# Substitutions in a helical minibinder against a Halobellus HPr protein

An arginine, long and positively charged, stands out at a binding site made mostly of small polar and aliphatic residues on neighboring helices. The site belongs to an HPr family phosphocarrier protein from Halobellus, and the binder facing it is a helical protein of 64 residues. All structures and binding effects described here are predicted by computation, and none has been measured.

Target sequence: MQPEQVASLPSNGGTTDPGGRRFTIASAELASEMATAEGSVVVHHETGLHARPASKFVQTASQFESEIQIRKDGEEANAKSSIAVISLGVGPGEEIQITAEGDDSEAAIERLVELVESDFELDS

Starting binder sequence: NPNAAEKRMLERQIRIGERAIRQLEREIREEPLPPEEKRDLERFLEMLKRDLAELRARLAALNQ

In silico complex, binder last:
Amino acid sequence: MQPEQVASLPSNGGTTDPGGRRFTIASAELASEMATAEGSVVVHHETGLHARPASKFVQTASQFESEIQIRKDGEEANAKSSIAVISLGVGPGEEIQITAEGDDSEAAIERLVELVESDFELDS
Amino acid sequence: NPNAAEKRMLERQIRIGERAIRQLEREIREEPLPPEEKRDLERFLEMLKRDLAELRARLAALNQ
């Protein structure tokens, strides 16, 4: 029984005002290790990830600050490049992996997976 | 040589982009398309051209 575990910190996790606190070198290094997220999804669209689906995918990915990669069968492409995405040759029924690195990485993955699952019906 | 694989990748992507642009330009010119679909494809065409220009710039930078 640990009676001294009550020191729950106020939620000053840098969400709002406290600001003022300088990072040490170690803290700065941890902050520079970008948040990461990943997801997998099957592309069901009858054209695969080409033409309009690719355009919507790339435009959506470009709204985020994270670096975003898309991968199929070991081949990887920058998700913010329309030609790189098309070059993967993703066809109907094929699975892709999406990885994101940056402060908005979880939101990026959630949005892109949702876009693909909606059969690219979500306009961005 | 560490750039050789990247150069080959960029050259392949440039060829794919050039082919996609030519095909899309042909479809926009020759297919009877609803006006909204034609406008959407023209927007995608401009995105392809922009990305192709960036790929060409990256390849040129590797050749310096």

At the start, the binder's second helix runs from the target's Arg52, which pairs with binder Glu37 and Asp40, to the target's Ile83, which meets binder Asp51 and Leu55. Binder Phe44, Met47 and Leu48 lie between. From the first helix, Arg12 hydrogen-bonds to the backbone of target Ser87, with Ile16 alongside.

Each variant is made from, and compared with, the best design so far, called the reference. Substitutions always refer to the binder.

## M47K

Met47 rests against the target's Val58, Gln59 and Ser82. With lysine here, predicted binding is weaker. Lys47 keeps only the Ser82 contact, and its positive charge may be unwelcome on a face that already carries Arg52 and Lys56.

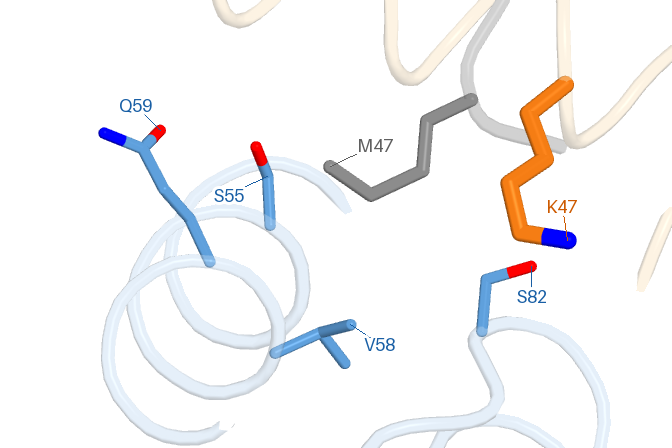
M47K near target Val58, Gln59 and Ser82, with the old side chain in gray, the new one in orange and target residues in blue. In every panel, a dashed line is a polar contact in that particular model; the description keeps to bonds found in a majority of the models.

## M47E

The same methionine, spanning target Val58, Gln59 and Ser82, becomes glutamate. Predicted affinity is about unchanged, and the reference stays. Glu47 hydrogen-bonds to Ser82, whereas binder Asp51 stops doing so, and binder Glu31 gains a salt bridge to target Arg52. These gains may offset the lost packing.

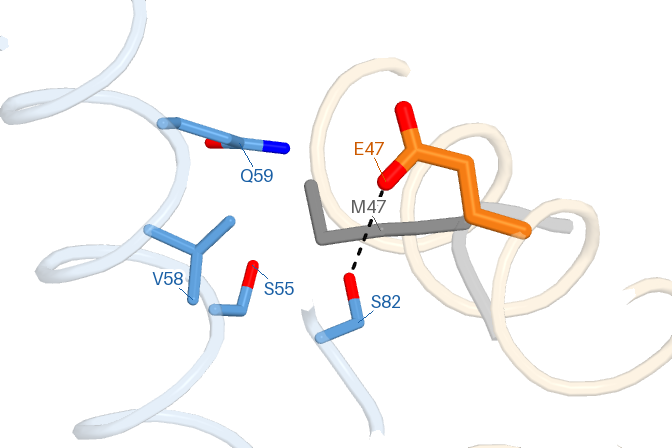
M47E with target Ser55, Val58, Gln59 and Ser82.

## D51V

Asp51 hydrogen-bonds to the backbone and side chain of target Ser82 and lies against Ile83. Valine is expected to reduce affinity. It retains the Ile83 contact, but probably leaves the serine's polar groups beside a hydrocarbon that cannot satisfy them.

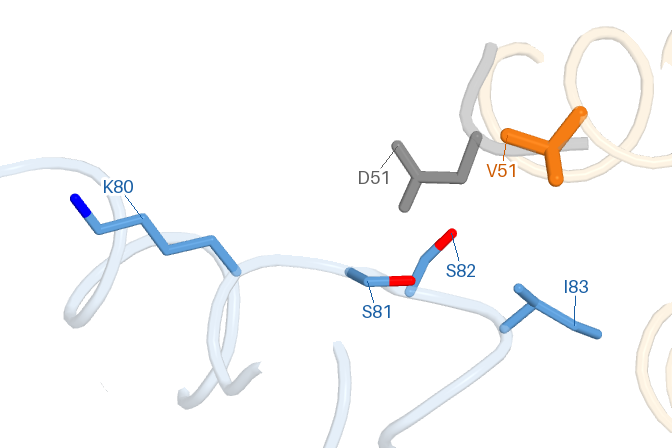
D51V beside target Ser81, Ser82 and Ile83.

## D51L

Leucine now replaces this aspartate, the partner of target Ser82 and Ile83. Predicted binding is much weaker, and the binder can no longer be placed reliably. No contacts can be read, though a larger nonpolar group plausibly crowds this polar spot.

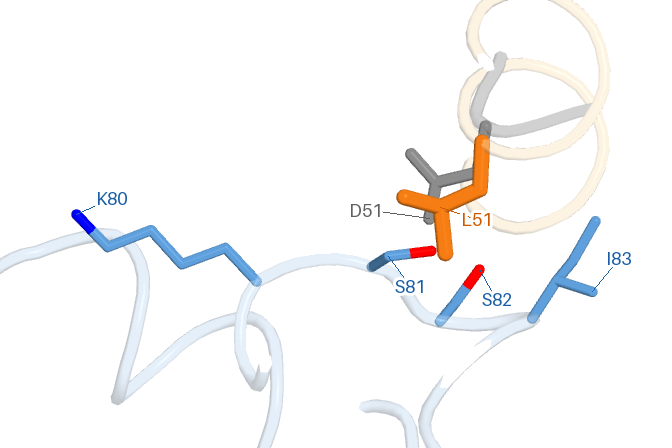
D51L laid onto the earlier design's pose, near target Ser81, Ser82 and Ile83.

## F44L/L48N

Phe44 covers the target's Ala51, Ala54, Ser55, Ser82 and Ile86, while Leu48 touches Ser82. The pair of substitutions is computed to be unfavorable. Leu44 reaches only Ser55, and Asn48 hydrogen-bonds to Ser82. Losing the ring's broad coverage is a likely cost, but the two effects cannot be separated.

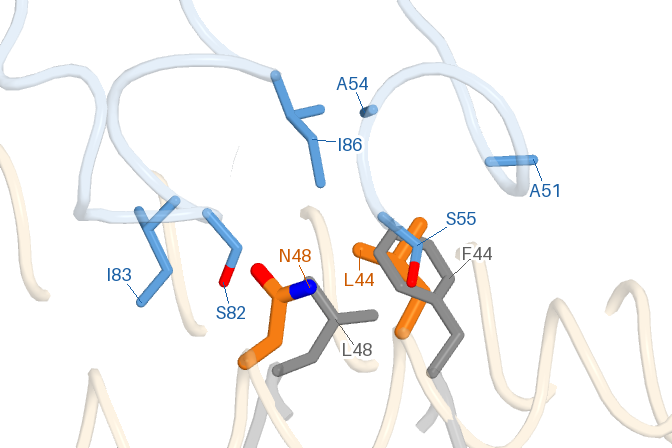
F44L/L48N facing target Ala51, Ala54, Ser55, Ser82 and Ile86.

## I16F

Ile16 sits on target Ile86 and Ser87. Phenylalanine leaves predicted binding much as it was and is not adopted. The ring extends to Gly89, and binder Ala20 and Leu48 add nonpolar contacts, but Asp51 loses its hydrogen bonds to Ser82. The changes may roughly cancel.

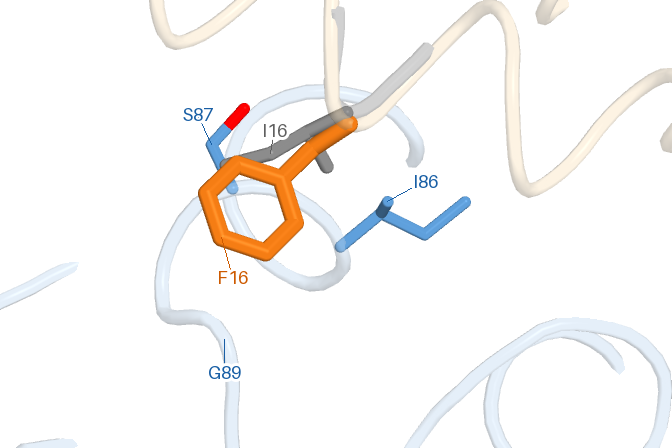
I16F with target Ile86, Ser87 and Gly89, the old binder laid onto the new pose.

## I16T

Threonine takes the same place over target Ile86 and Ser87. The substitution is computed to be neutral, so isoleucine stays. Thr16 touches the same residues, suggesting that this position accepts a range of sizes and some polarity.

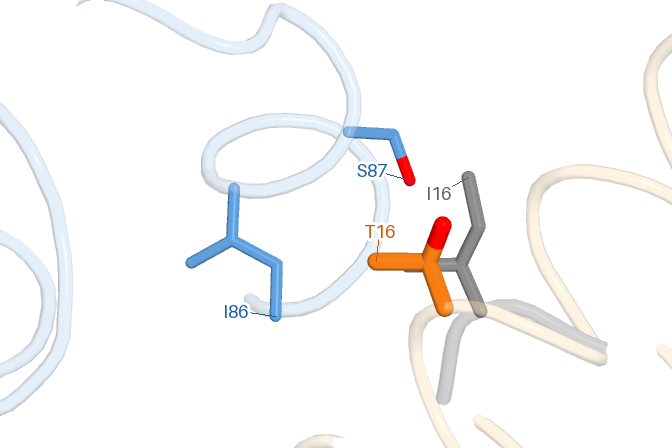
I16T against target Ile86 and Ser87.

## L55Y

Leu55 contacts target Ile83. Tyrosine makes no appreciable difference to predicted affinity, and the reference is kept. The ring still lies on Ile83, and binder Gln13 now touches Ile83 and hydrogen-bonds to Ser87, additions that apparently count for little.

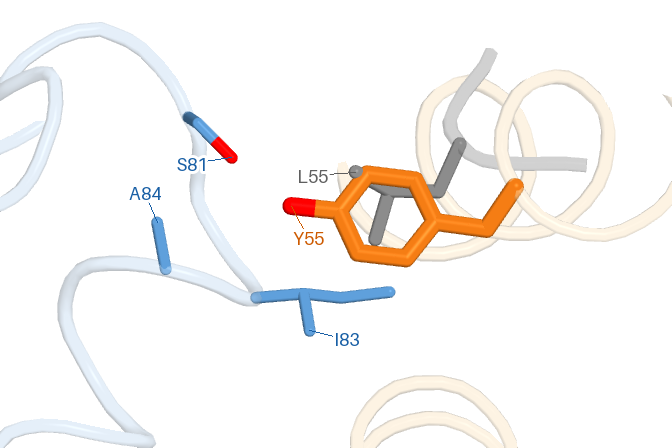
L55Y near target Ser81, Ile83 and Ala84.

## E37V/L52I

Glu37 forms a salt bridge with target Arg52, and binder Leu52 just grazes Ile83. Together the substitutions are predicted to impair binding. Val37 hardly reaches the arginine, and Ile52 has no persistent target contact. The missing charge pair is a plausible cause, although neither change is tested alone.

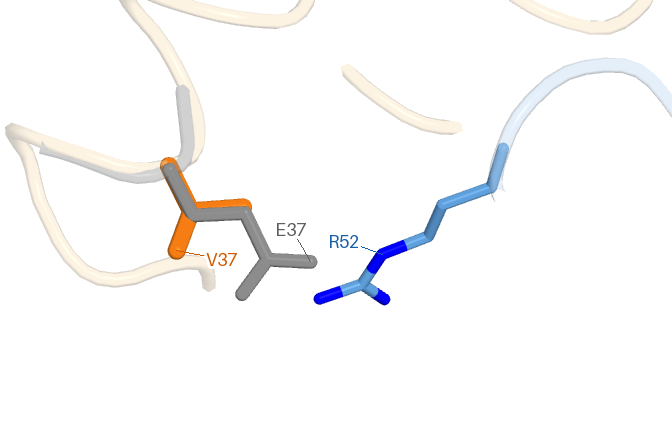
E37V beside target Arg52, the old binder laid onto the new pose.

## G17I

Gly17 makes only marginal contact with target Ile83. With isoleucine, predicted affinity is lower. The new side chain meets Ile83 and Ile86, yet binder Asp51 loses its hydrogen bonds to Ser82. Bulk here may disturb how the helices settle, since I16F loses those bonds too without a net penalty.

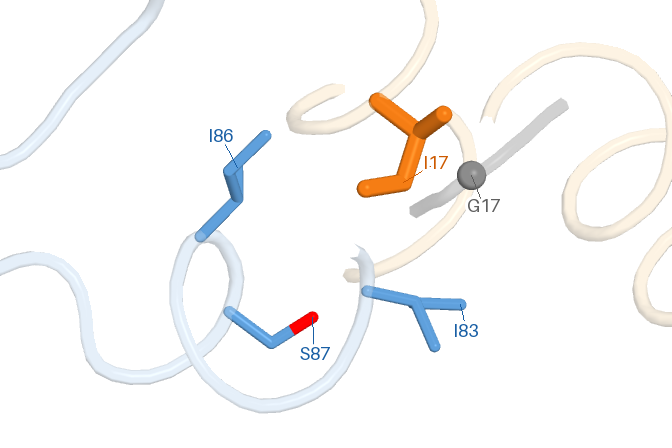
G17I with target Ile83, Ile86 and Ser87.

## L41D

Leu41 scarcely touches target Arg52. Aspartate is expected to enhance affinity, and this variant becomes the reference. Asp41 forms a salt bridge with the arginine, giving its guanidinium group a complementary charge that leucine could not offer. This seems to outweigh the loss of contact between binder Phe44 and target Ile86.

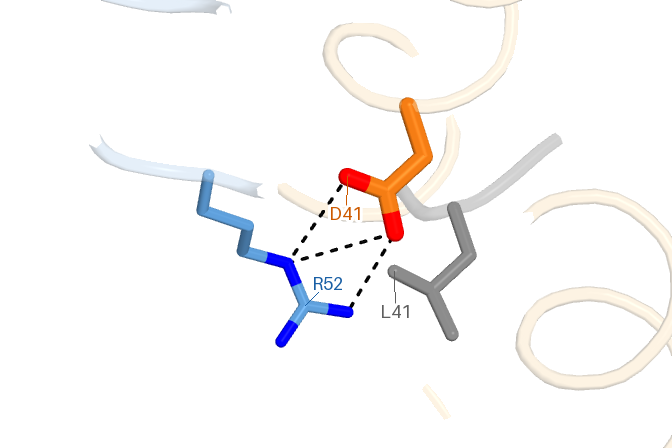
L41D next to target Arg52.

## L48I

In the new reference, Leu48 lightly brushes target Ser82, Ile83 and Ile86. Its isomer isoleucine is computed to be strongly unfavorable. Ile48 packs against Ile86, as does Phe44 again, but binder Met47 leaves Val58 and Asp51 loses its bond to the Ser82 backbone. Branching close to the main chain may disturb this stretch of helix, though the contacts hardly explain so large an effect.

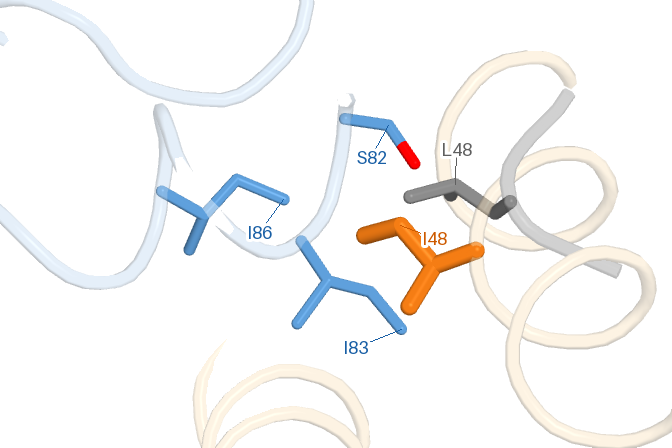
L48I facing target Ser82, Ile83 and Ile86.

## R43E

Arg43 hydrogen-bonds to target Gln59. Reversing its charge has little effect on predicted binding, and arginine is retained. Glu43 makes only slight contact with the glutamine, so the original bond probably contributes little.

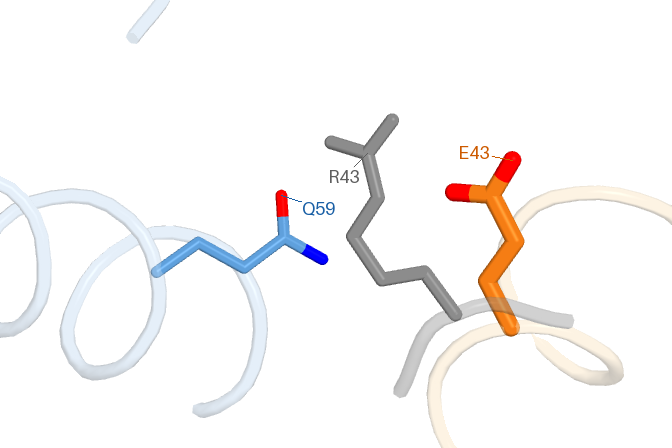
R43E near target Gln59.

## D40E

Asp40 by now only skims target Ser55 and Gln59. Lengthening it to glutamate is predicted to improve binding, and the substitution joins L41D in the reference. Glu40 lies loosely near Arg52, Ser55 and Lys56. No firm contact explains the gain, but the longer side chain may carry its negative charge closer to those basic residues.

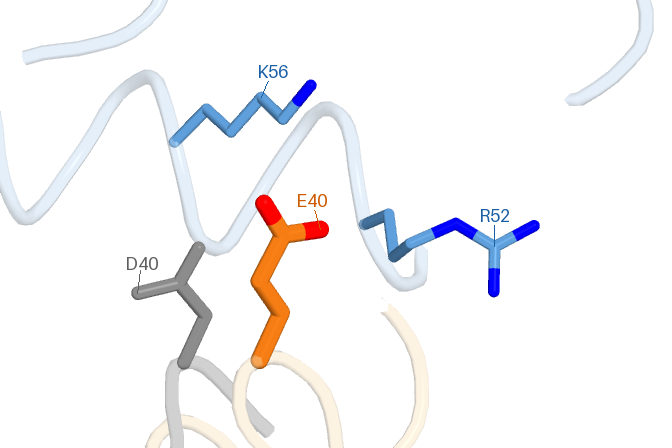
D40E with target Arg52 and Lys56.

## L55Y with Glu40 and Asp41 in place

Leu55, still against target Ile83, is again changed to tyrosine. On this reference, predicted affinity is far lower. Tyr55 keeps the Ile83 contact and hydrogen-bonds to Ser81, while binder Glu40 and Phe44 gain contacts with Arg52 and Ile86. None of this accounts for the drop. The contrast with the earlier neutral result suggests a dependence on the surrounding sequence.

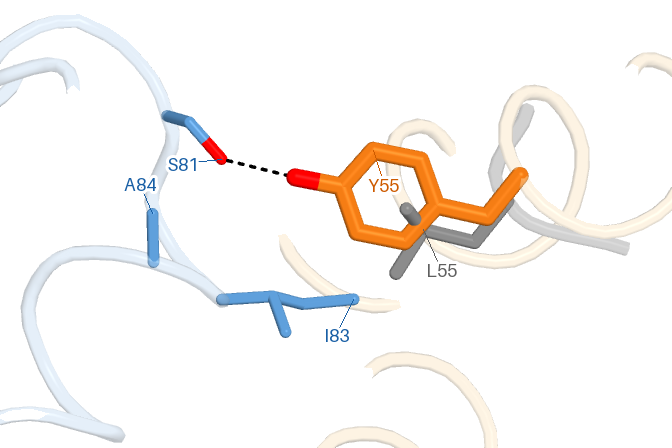
L55Y beside target Ser81, Ile83 and Ala84.

## K49R

Lys49 has no lasting contact with the target. Arginine is expected to leave affinity about the same and is not carried forward. It too stays clear of the target, although elsewhere binder Glu40 gains a salt bridge to Arg52 and Met47 loses contact with Ser82.

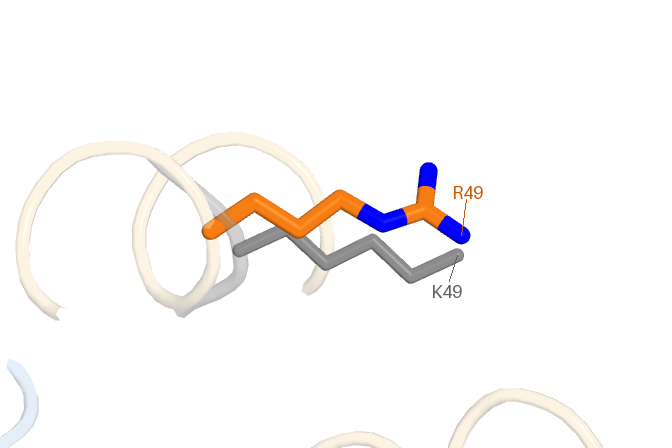
K49R, with no target residue close enough to be drawn.

## D51G/L52Y

Asp51 hydrogen-bonds to target Ser82, and both it and binder Leu52 touch Ile83. With glycine and tyrosine, predicted binding is comparable, so the reference stands.

The binder shifts, and Gly51 is left almost out of contact. Tyr52 lies on Ile83 and hydrogen-bonds to its backbone and to Ser87. Binder Glu27 pairs with target Arg52, while Phe44 leaves Ala54 and Met47 leaves Val58 and Gln59. The new arrangement appears to compensate for the aspartate's absence.

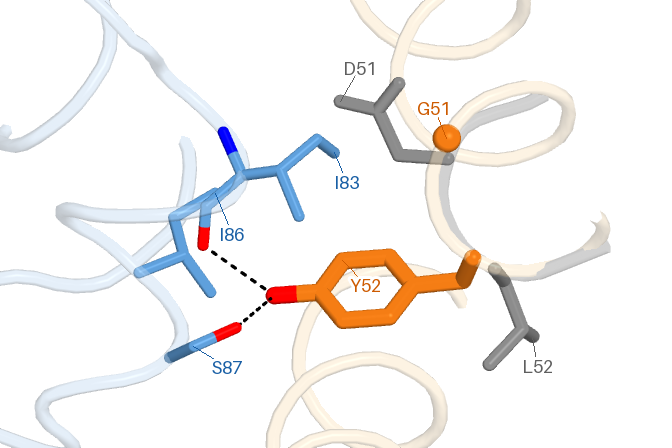
D51G/L52Y with target Ile83, Ile86 and Ser87, the old binder laid onto the new pose.

## F44N/D51T

Phe44 covers target Ala51, Ala54, Ser55 and Ser82, and Asp51 engages Ser82 and Ile83. Replacing both is predicted to impair binding severely, and no dependable pose emerges. Removing the broad aromatic contact along with the carboxylate probably leaves too little to seat the helix, but the share of each is unknown.

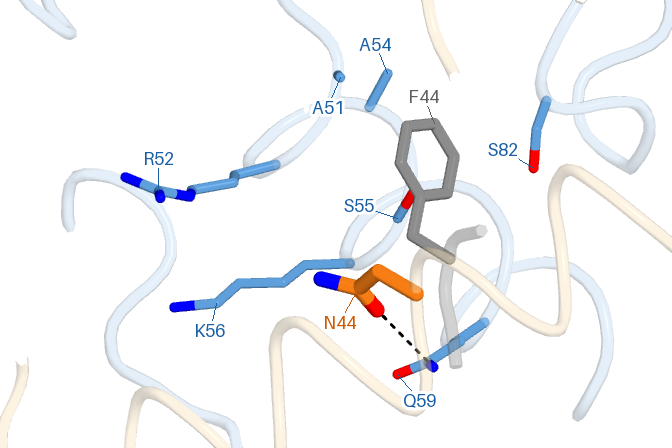
F44N with target Ala51, Arg52, Ala54, Ser55 and Ser82.

## Q13Y/L55Y

Gln13 only grazes target Ile83, Ala84 and Ser87, while Leu55 rests on Ile83. The two tyrosines together are computed to be favorable, and the variant becomes the reference.

Tyr13 packs against the residues that glutamine grazed, and Tyr55 touches Ile83 and hydrogen-bonds to Ser81. Binder Glu40 gains contact with Arg52, while Met47 leaves Ser82 and Leu52 leaves Ile83. Because L55Y alone is strongly unfavorable in predictions on the same reference, Tyr13 makes the difference, perhaps by covering that patch more fully. Whether it would help without Tyr55 is untested.

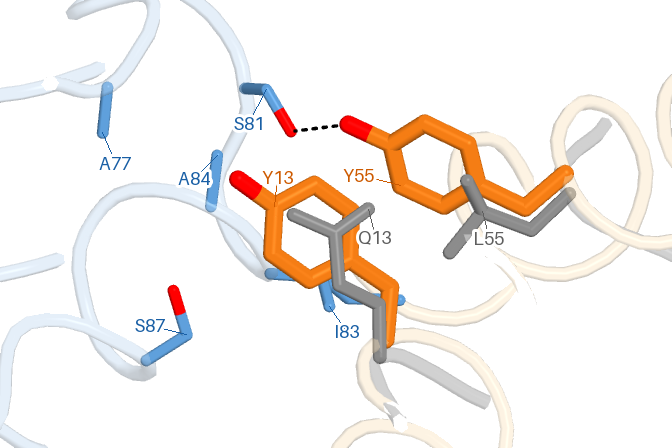
Q13Y/L55Y around target Ser81, Ile83, Ala84 and Ser87.

## The resulting design

The best design overall carries Q13Y/D40E/L41D/L55Y. Its predicted binding is much stronger than that of the starting binder, and its interface is modelled with confidence.

Final binder sequence: NPNAAEKRMLERYIRIGERAIRQLEREIREEPLPPEEKREDERFLEMLKRDLAEYRARLAALNQ

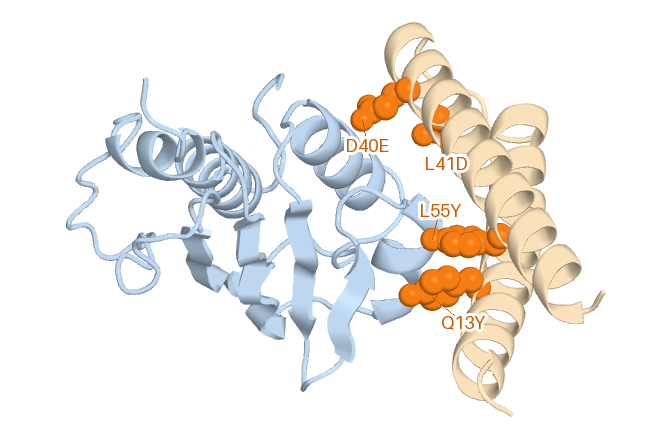
The final complex, with the target in pale blue, the binder in pale orange and side chains that differ from the start as orange spheres.

## What this target asks of a binder

Around the target's Arg52, the predictions favor acidic side chains. Binder Glu37 and Asp41 form salt bridges with it, and glutamate is preferred to aspartate at position 40.

In the middle of the site, they favor keeping Phe44 spread over target Ala51, Ala54, Ser55 and Ser82, although it is only ever replaced alongside another residue. Leu48 beside it is preferred to isoleucine. Position 47 accepts methionine, which reaches Val58 and Gln59, or glutamate. Asp51 suits the polar groups of Ser82, and the only variant to replace it without a predicted loss also carries Tyr52 and shifts its pose.

Around the target's Ile83, the predictions favor Tyr13 and Tyr55 together, the first covering Ile83, Ala84 and Ser87 and the second bonding to Ser81. Binder Arg12, never varied, ends up bridging target Glu75 and the Ser87 backbone. Positions 16, 43 and 49 tolerate the substitutions tried.

The predictions disfavor lysine at 47, valine or leucine at 51, isoleucine at 17 or 48, and Tyr55 without Tyr13 once Glu40 and Asp41 are present. Several of these changes add contacts yet lower predicted affinity, so each side chain is best judged by how it fits with the rest of the interface.